# Designing a nanobody against GroES

The target is the co-chaperonin GroES from an uncultured virus.

Target sequence: MSQIKFQPLRDWVVFNIPNIEKTDSGIIVPDQAKPSMTSNIVEVLAAGPDCKMVKEGDTVLVHPESPALVINVHSKEYACVNEFQVVGIVE

Starting nanobody, numbered sequentially like the target: QVQLQESGGGLVQAGGSLRLSCAASGSIRGFLRVTWYRQAPGKQREWVATMYNNGFTDYASSVEGRFTLSRDNAKNTVYLQMNSLKPEDTAVYYCNLRSLGGSYWGQGTQVTVSS

This is the structural model for those sequences.
């Protein structure tokens, strides 16, 4: 069960930052694969009420040059864009 | 196409300071975060510090209070100020810049802290 306790407004679309894990105990850096092939395909964690097509649970391709906003909610970092910056829904 | 270049490494006595730079060769408008990692010989690469595009920073507990991230937007450069250096900080330091379009790595810069 997803517990993103954040309701975006308007047409904001929220997703996890595609990423490398970080811990104090050390970490494997998994980015040796070309991340550009999949790095802008993300799962939507929350969608604002004005989103016309994009909804929570969709897999979407986001325009790779989007000026995404990083937010911190309950000590977790997320990225968000407006629906306009979503190129399509991946089925 | 973005290229990253780390610089500022070197040999320093314990208790000393160094400032590392991670310079991007092009403008990156959509970066999400910049992260420093380090790797000591024979060890796995470990996370050191991250700067997010909203200005938040986060540090590994082993460097918190001693290392500080900053950014010069005009130069497309992120800095890691390393104070109170210890021999266990000896490593090759790498910066990683993450955008939606990709992940970019520099070549690394050697930091050696002598006792």
């Amino acid at each position: 069960m997803s517990q993103i306790k954040f309701q975006p407004l308007r047409d904001w679309v929220v997703f996890n930052i595609p990423n490398i894990e970080k811990t104090d105990s050390g970490i494997i850096v998994p980015d040796q694969a070309k991340p550009s092939m999949t790095s802008n395909i993300v799962e939507v964690l929350a969608a604002g009420p004005d989103c016309k097509m994009v909804k929570e649970g969709d897999t979407v391709l986001v325009h790779p040059e989007s000026p995404a906003l990083v937010i911190n909610v309950h000590s977790k970092e997320y990225a968000c864009v407006n629906e306009f910056q979503v190129v399509g829904i991946v089925e | 196409q973005v290229q990253l270049q780390e610089s500022g490494g070197g040999l320093v006595q314990a208790g000393g300071s160094l400032r590392l730079s991670c310079a991007a060769s092009g403008s990156i408008r959509g970066f999400l975060r910049v992260t420093w990692y380090r790797q000591a010989p024979g060890k796995q690469r470990e996370w050191v510090a991250t700067m997010y595009n909203n200005g938040f920073t986060d540090y590994a507990s082993s460097v918190e209070g001693r290392f500080t991230l900053s950014r010069d937007n005009a130069k497309n450069t992120v800095y890691l100020q390393m104070n109170s250096l210890k021999p266990e900080d000896t490593a090759v330091y790498y910066c990683n810049l993450r955008s939606l379009g990709g992940s970019y790595w520099g070549q690394g810069t050697q930091v050696t802290v002598s006792s």

None of these binders has been made or assayed; all structures and effects on binding are computed.

## Trial 1: Y52F + L100F + G102L + S103I

In CDR2, Y52 contacts target I17 and V70 and hydrogen-bonds to E77. In CDR3, L100 rests against target F15, P64 and A68, G102 grazes P35 and S39, and S103 hydrogen-bonds to D31. The combination is predicted to weaken binding. No reliable pose emerges, and no single replacement can be blamed.

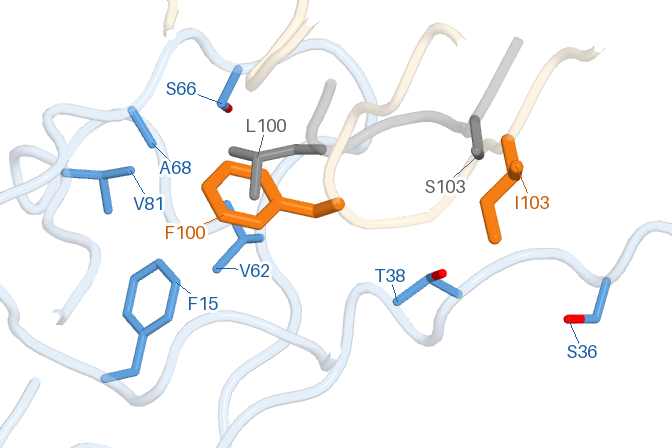
L100F and S103I near target F15, S36 and A68, with old side chains gray, new ones orange and target residues blue. Dashes in these pictures mark polar contacts in a single prediction; the text counts only contacts that most of the models share.

## Trial 2: N53L

N53 in CDR2 lies against target V70 and hydrogen-bonds to the backbone of A68 and V70. Leucine comes out behind in the prediction. Its placement is uncertain, but a bulky nonpolar group may fit poorly so near the target backbone.

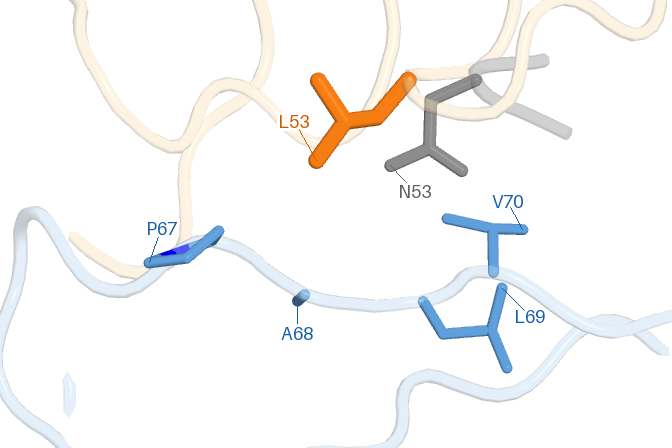
N53L beside target A68, L69 and V70.

## Trial 3: Y52R + N54R + L100Q + G101A

Y52 and N54 both touch target V70, L100 covers the patch around F15, and G101 makes a backbone hydrogen bond with P64. Predicted binding weakens greatly, leaving no dependable pose. Putting charged and polar groups against nonpolar surfaces may contribute.

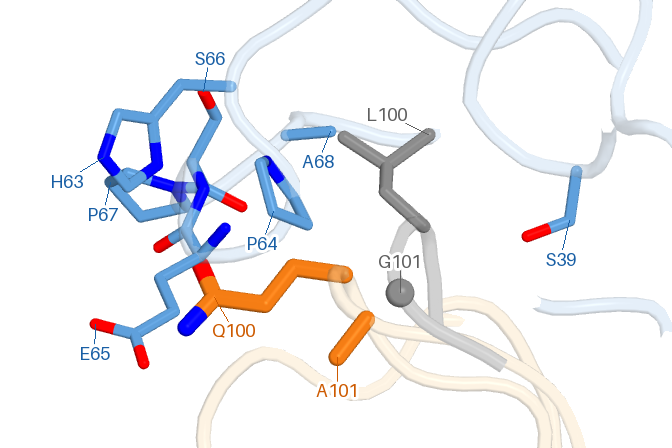
L100Q and G101A, overlaid on the earlier pose, near target P64 and A68.

## Trial 4: R33Y + Y52I + L100H + S103N

R33 in CDR1 hydrogen-bonds to target N19, Y52 to E77 and S103 to D31, while L100 contacts F15. This set comes out far behind in the prediction. Without a trustworthy pose, the loss cannot be traced to particular contacts.

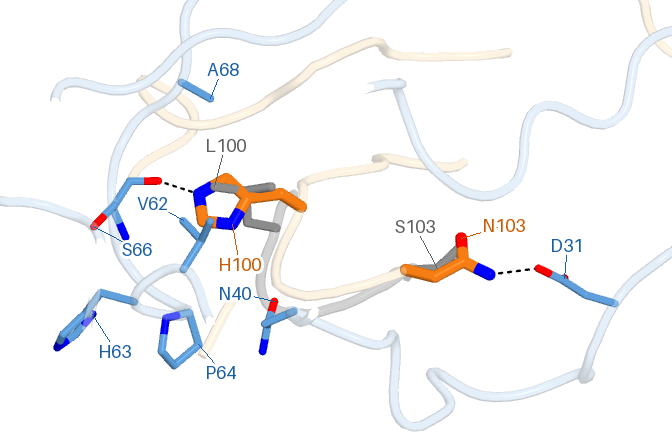
L100H and S103N near target D31, V62 and A68.

## Trial 5: L100F

Here only L100 changes, the residue nestled among target F15, P64 and A68. Phenylalanine is predicted to weaken binding. The pose is unresolved, though a rigid ring may be the wrong shape for this hollow.

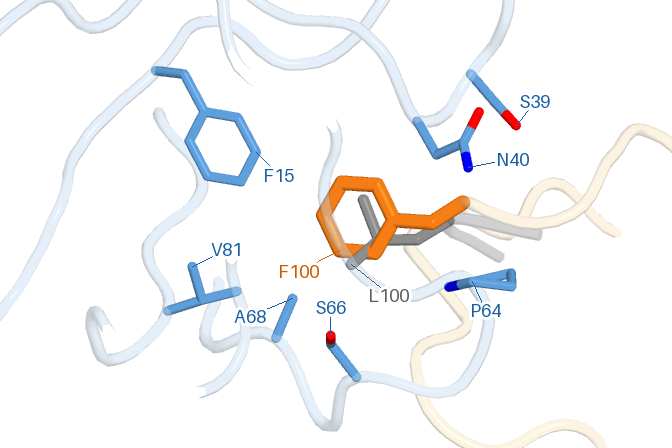
L100F near target F15, P64 and A68.

## Trial 6: L100R

The same leucine, lying against target F15, becomes arginine. The prediction puts this variant far behind, with no settled pose. Burying a charge in a mostly nonpolar pocket is probably costly.

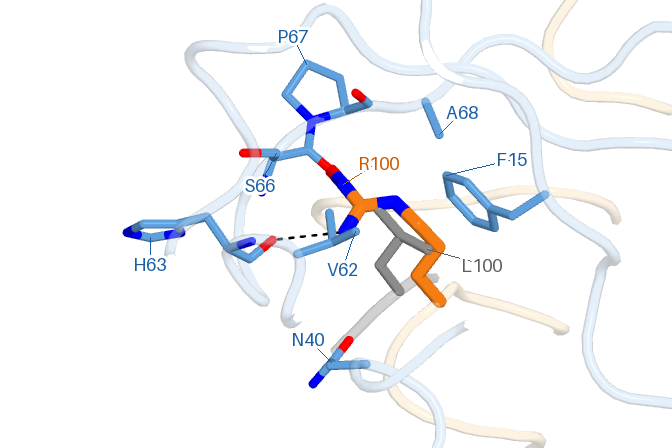
L100R near target F15, V62 and A68.

## Trial 7: N53G

Glycine removes the N53 side chain, which hydrogen-bonds to the target backbone at A68 and V70. The replacement is predicted to strengthen binding and becomes the running best.

G53 only brushes V70. Binder Y52 loses its contact with V70 and N54 its hydrogen bond there, while R98 gains one to the backbone of target S39. Given the leucine result, this position may benefit from less bulk or more backbone freedom.

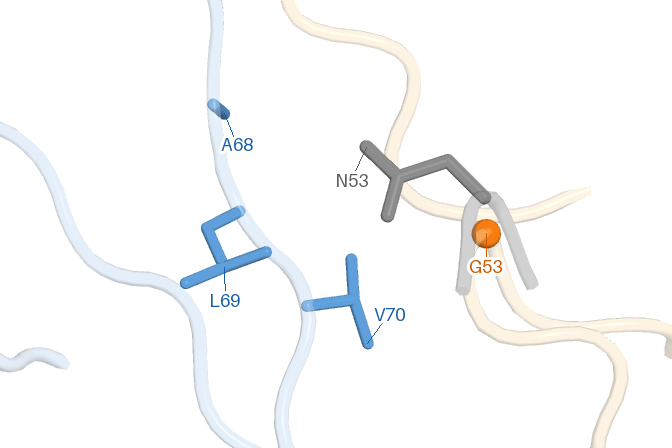
N53G beside target A68, L69 and V70.

## Trial 8: T35P + R98K + L100F + G101Q

T35 in CDR1 grazes target I20, and R98 in CDR3 forms a salt bridge with D31. L100 contacts the F15 pocket, and G101 bonds to the P64 backbone. Binding is predicted to be much weaker than for the running best, and the pose is indeterminate. L100F was already unfavorable alone, and proline may distort the nanobody's strand.

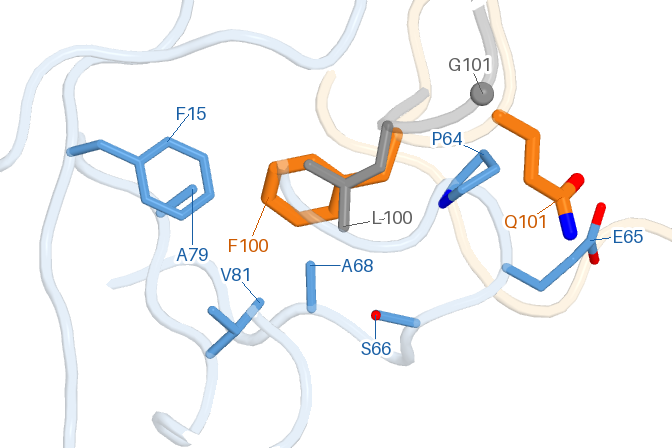
L100F and G101Q, overlaid on the earlier pose, near target F15 and P64.

## Trial 9: R33F

In the running best, R33 lies along target I17 and I20 and hydrogen-bonds to the P18 backbone. Phenylalanine comes out behind in the prediction. It keeps both isoleucine contacts but cannot make that hydrogen bond, a likely cost. The bond to target S39 also passes from binder R98 to the L100 backbone.

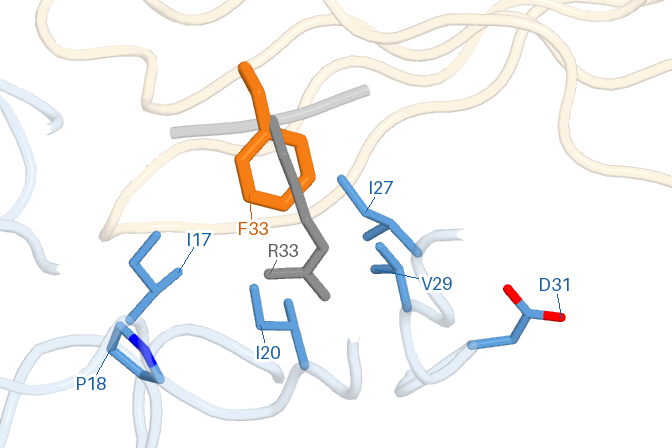
R33F near target I17, P18 and I20.

## Trial 10: R33F + T35E + F56L + R98H

R33 and, faintly, T35 touch target I20. F56 in CDR2 leans on target E77, and R98 pairs with D31. Together the replacements are predicted to weaken binding sharply. No credible pose remains, so losing both arginines' polar contacts is only one possible cause.

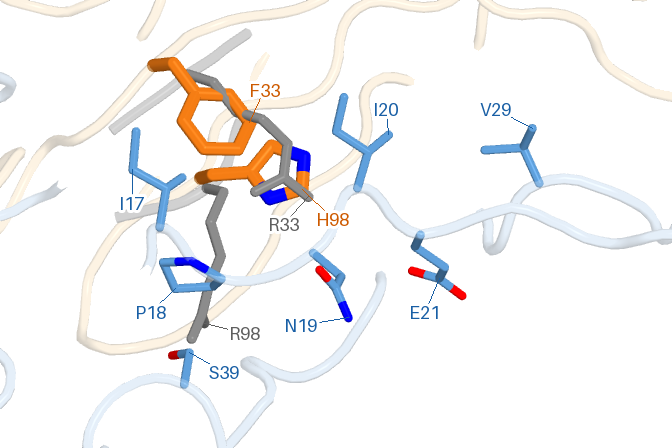
R33F and R98H near target I17, P18 and S39.

## Trial 11: N54W + D58W + N96R + L100V

N54 touches target V70, D58 forms a salt bridge with K22, N96 skims D31, and L100 occupies the F15 pocket. The variant falls far behind in the prediction and has no well-defined pose. Tryptophan cannot preserve the salt bridge, though its share of the loss is unknown.

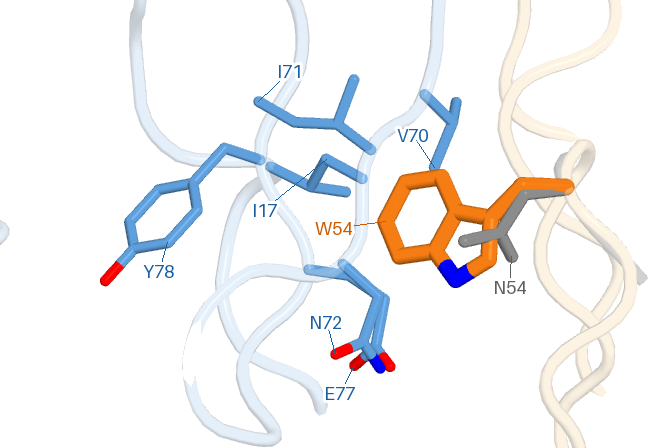
N54W, overlaid on the earlier pose, near target V70, N72 and E77.

## Trial 12: R33F + F56R + R98Q + L100I

R33 contacts target I17, P18 and I20, and F56 rests on E77. R98 pairs with target D31, and L100 sits against F15. This combination comes out ahead in the prediction and becomes the running best, retaining G53.

The pose shifts. R56 forms a salt bridge with target E77, Q98 hydrogen-bonds to N19 and S39, and F33 contacts I17, N19 and I20. I100 extends its contacts to target N40 and V62, and binder G30 gains a backbone bond with A68. Charge pairing and pocket fit plausibly help, but the credit belongs to the set. Notice that it includes R33F, which lost on its own.

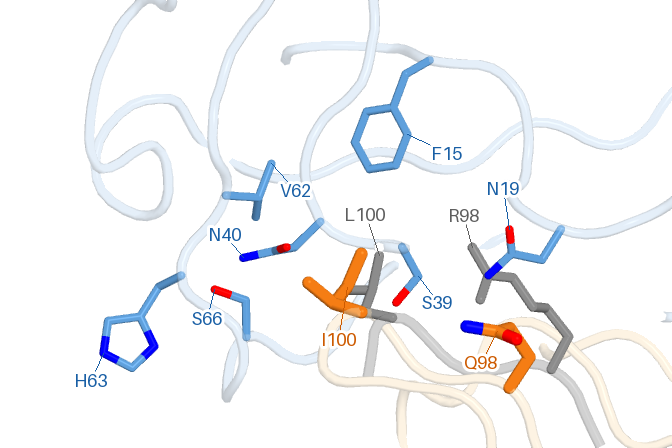
L100I and R98Q near target F15, N19, S39 and V62.

## Trial 13: Y52R

Y52 now lies against target I17, I20 and E77. Arginine is predicted to weaken binding greatly. It forms a salt bridge with E77 but leaves the isoleucines, and the pose shifts, breaking the bond between binder G30 and target A68. The ring's packing appears to be worth more than another charge pair.

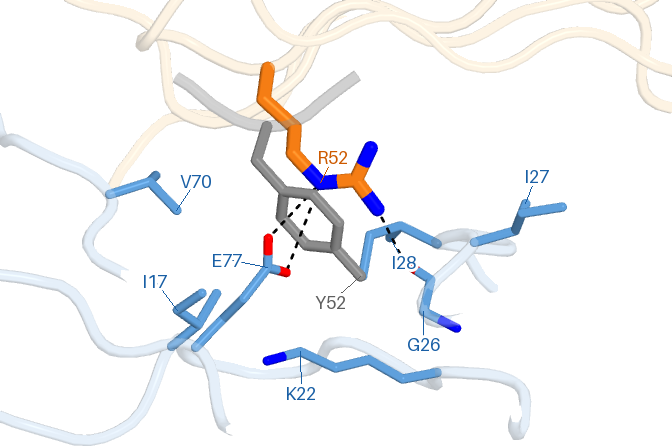
Y52R near target I17, V70 and E77.

## Trial 14: F31Y + R56H + D58Q + Q98D

Binder F31 grazes target V70, R56 and D58 pair with E77 and K22, and Q98 hydrogen-bonds to N19 and S39. The prediction places this set far behind, without a reliable pose. Giving up the salt bridges is a plausible but unisolated cause.

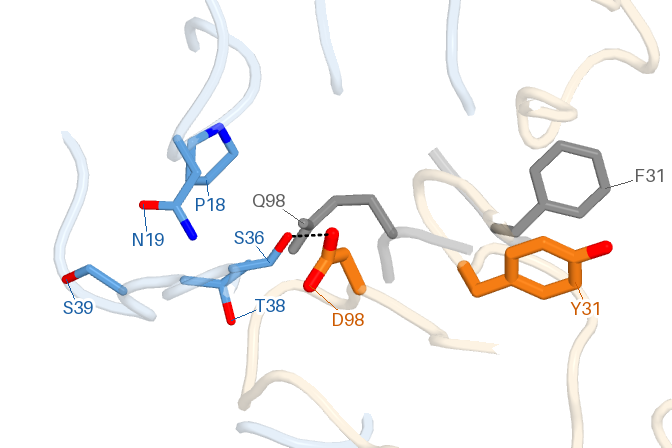
Q98D and F31Y with target N19, T38 and S39.

## Trial 15: G102R

G102 in CDR3 hydrogen-bonds through its backbone to target S39. Arginine is predicted to strengthen binding greatly and joins the running best.

R102 lies against target M37, forms a salt bridge with E65 and bonds through its backbone to T38. As the pose shifts, binder Y37 gains a hydrogen bond to the target E21 backbone, and W47 moves from target G26 and I27 to K22. A long, positive side chain seems to suit this spot by supplying both packing and a complementary charge.

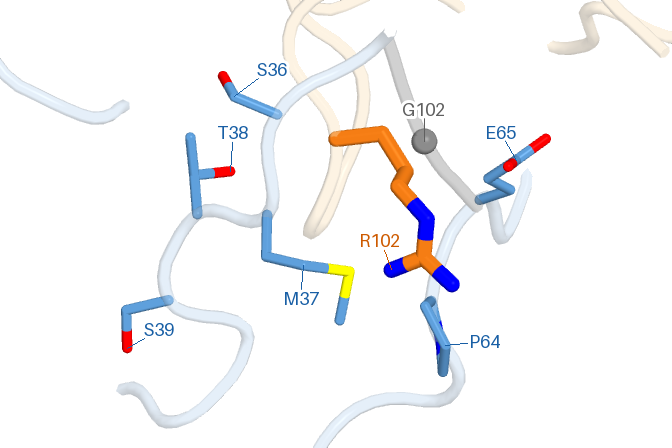
G102R near target M37, T38 and E65.

## Trial 16: G101N

The G101 backbone now hydrogen-bonds to target T38. Asparagine comes out far behind in the prediction, and its pose is uncertain. So close an approach may leave no room for a side chain, consistent with the losing combinations that held alanine or glutamine here.

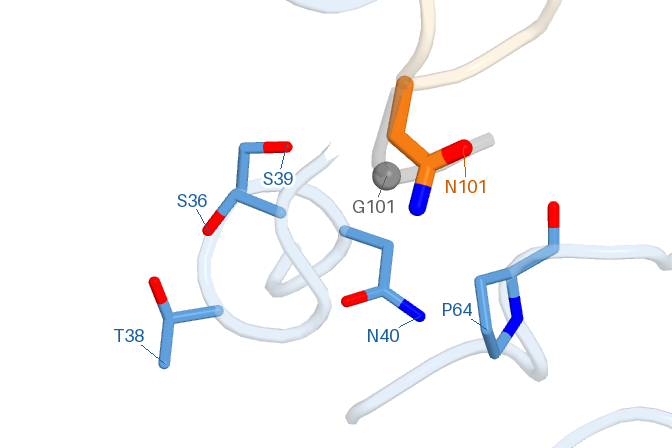
G101N near target T38, S39 and N40.

## Trial 17: Y52F

Y52, now touching target I20 and E77, loses its hydroxyl. Predicted binding is essentially unchanged, and the running best keeps tyrosine. F52 preserves both contacts, suggesting that the ring does the work in this pose.

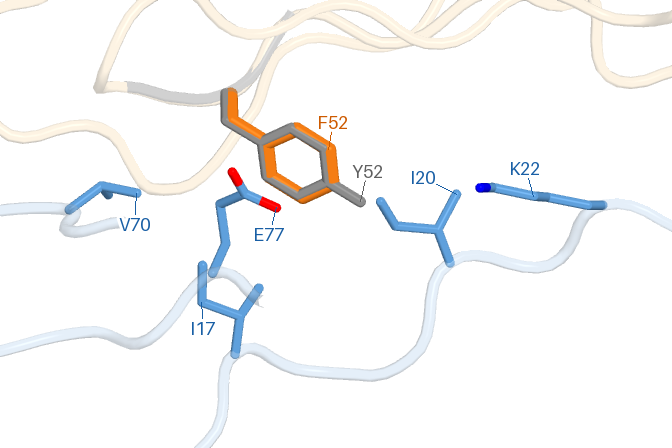
Y52F near target I20 and E77.

## Trial 18: G30M

G30 in CDR1 makes a backbone hydrogen bond with target A68. Methionine is predicted to weaken binding. It reaches target E65, but the A68 bond disappears, as do hydrogen bonds from binder I100 and Y104 to E65. The added bulk probably disturbs this polar network.

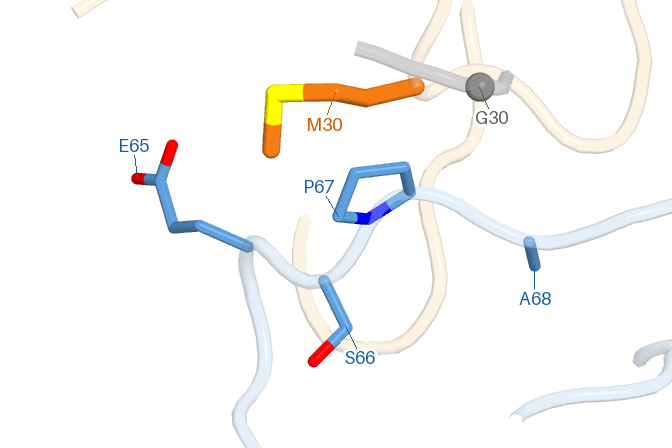
G30M near target E65, P67 and A68.

## The overall best design

The design from trial 15 carries R33F + N53G + F56R + R98Q + L100I + G102R. It comes out far ahead of the start in the prediction, with a confidently modelled interface.

Final sequence: QVQLQESGGGLVQAGGSLRLSCAASGSIRGFLFVTWYRQAPGKQREWVATMYGNGRTDYASSVEGRFTLSRDNAKNTVYLQMNSLKPEDTAVYYCNLQSIGRSYWGQGTQVTVSS

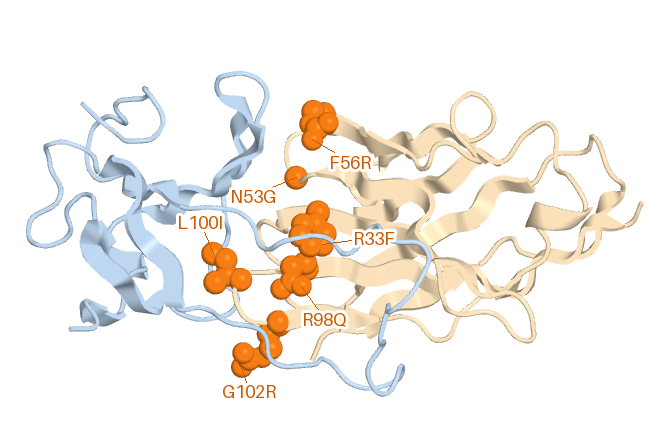
The final complex, with the target pale blue, the binder pale orange and side chains that differ from the start as orange spheres.

## What this target wants from a binder

The predictions favor a branched aliphatic residue at binder position 100, with isoleucine filling the pocket around target F15, V62 and A68. They favor a ring at 52, either tyrosine or phenylalanine, against target I20 and E77. F33 covers target I17 and I20, and Q98 bonds to T38, but both are supported only in combination. Framework residues Y37, R45 and W105 hold the target loop around I27 and V29.

Complementary charges complete the modelled interface: binder R102 with target E65, R56 with E77, and D58 with K22. Only R102 has its benefit isolated by a single replacement.

The predictions also favor glycine at 30, 53 and 101, where the binder runs close to the target. Avoid bulk at those positions, phenylalanine or arginine at 100, and arginine at 52, even though it can form a salt bridge.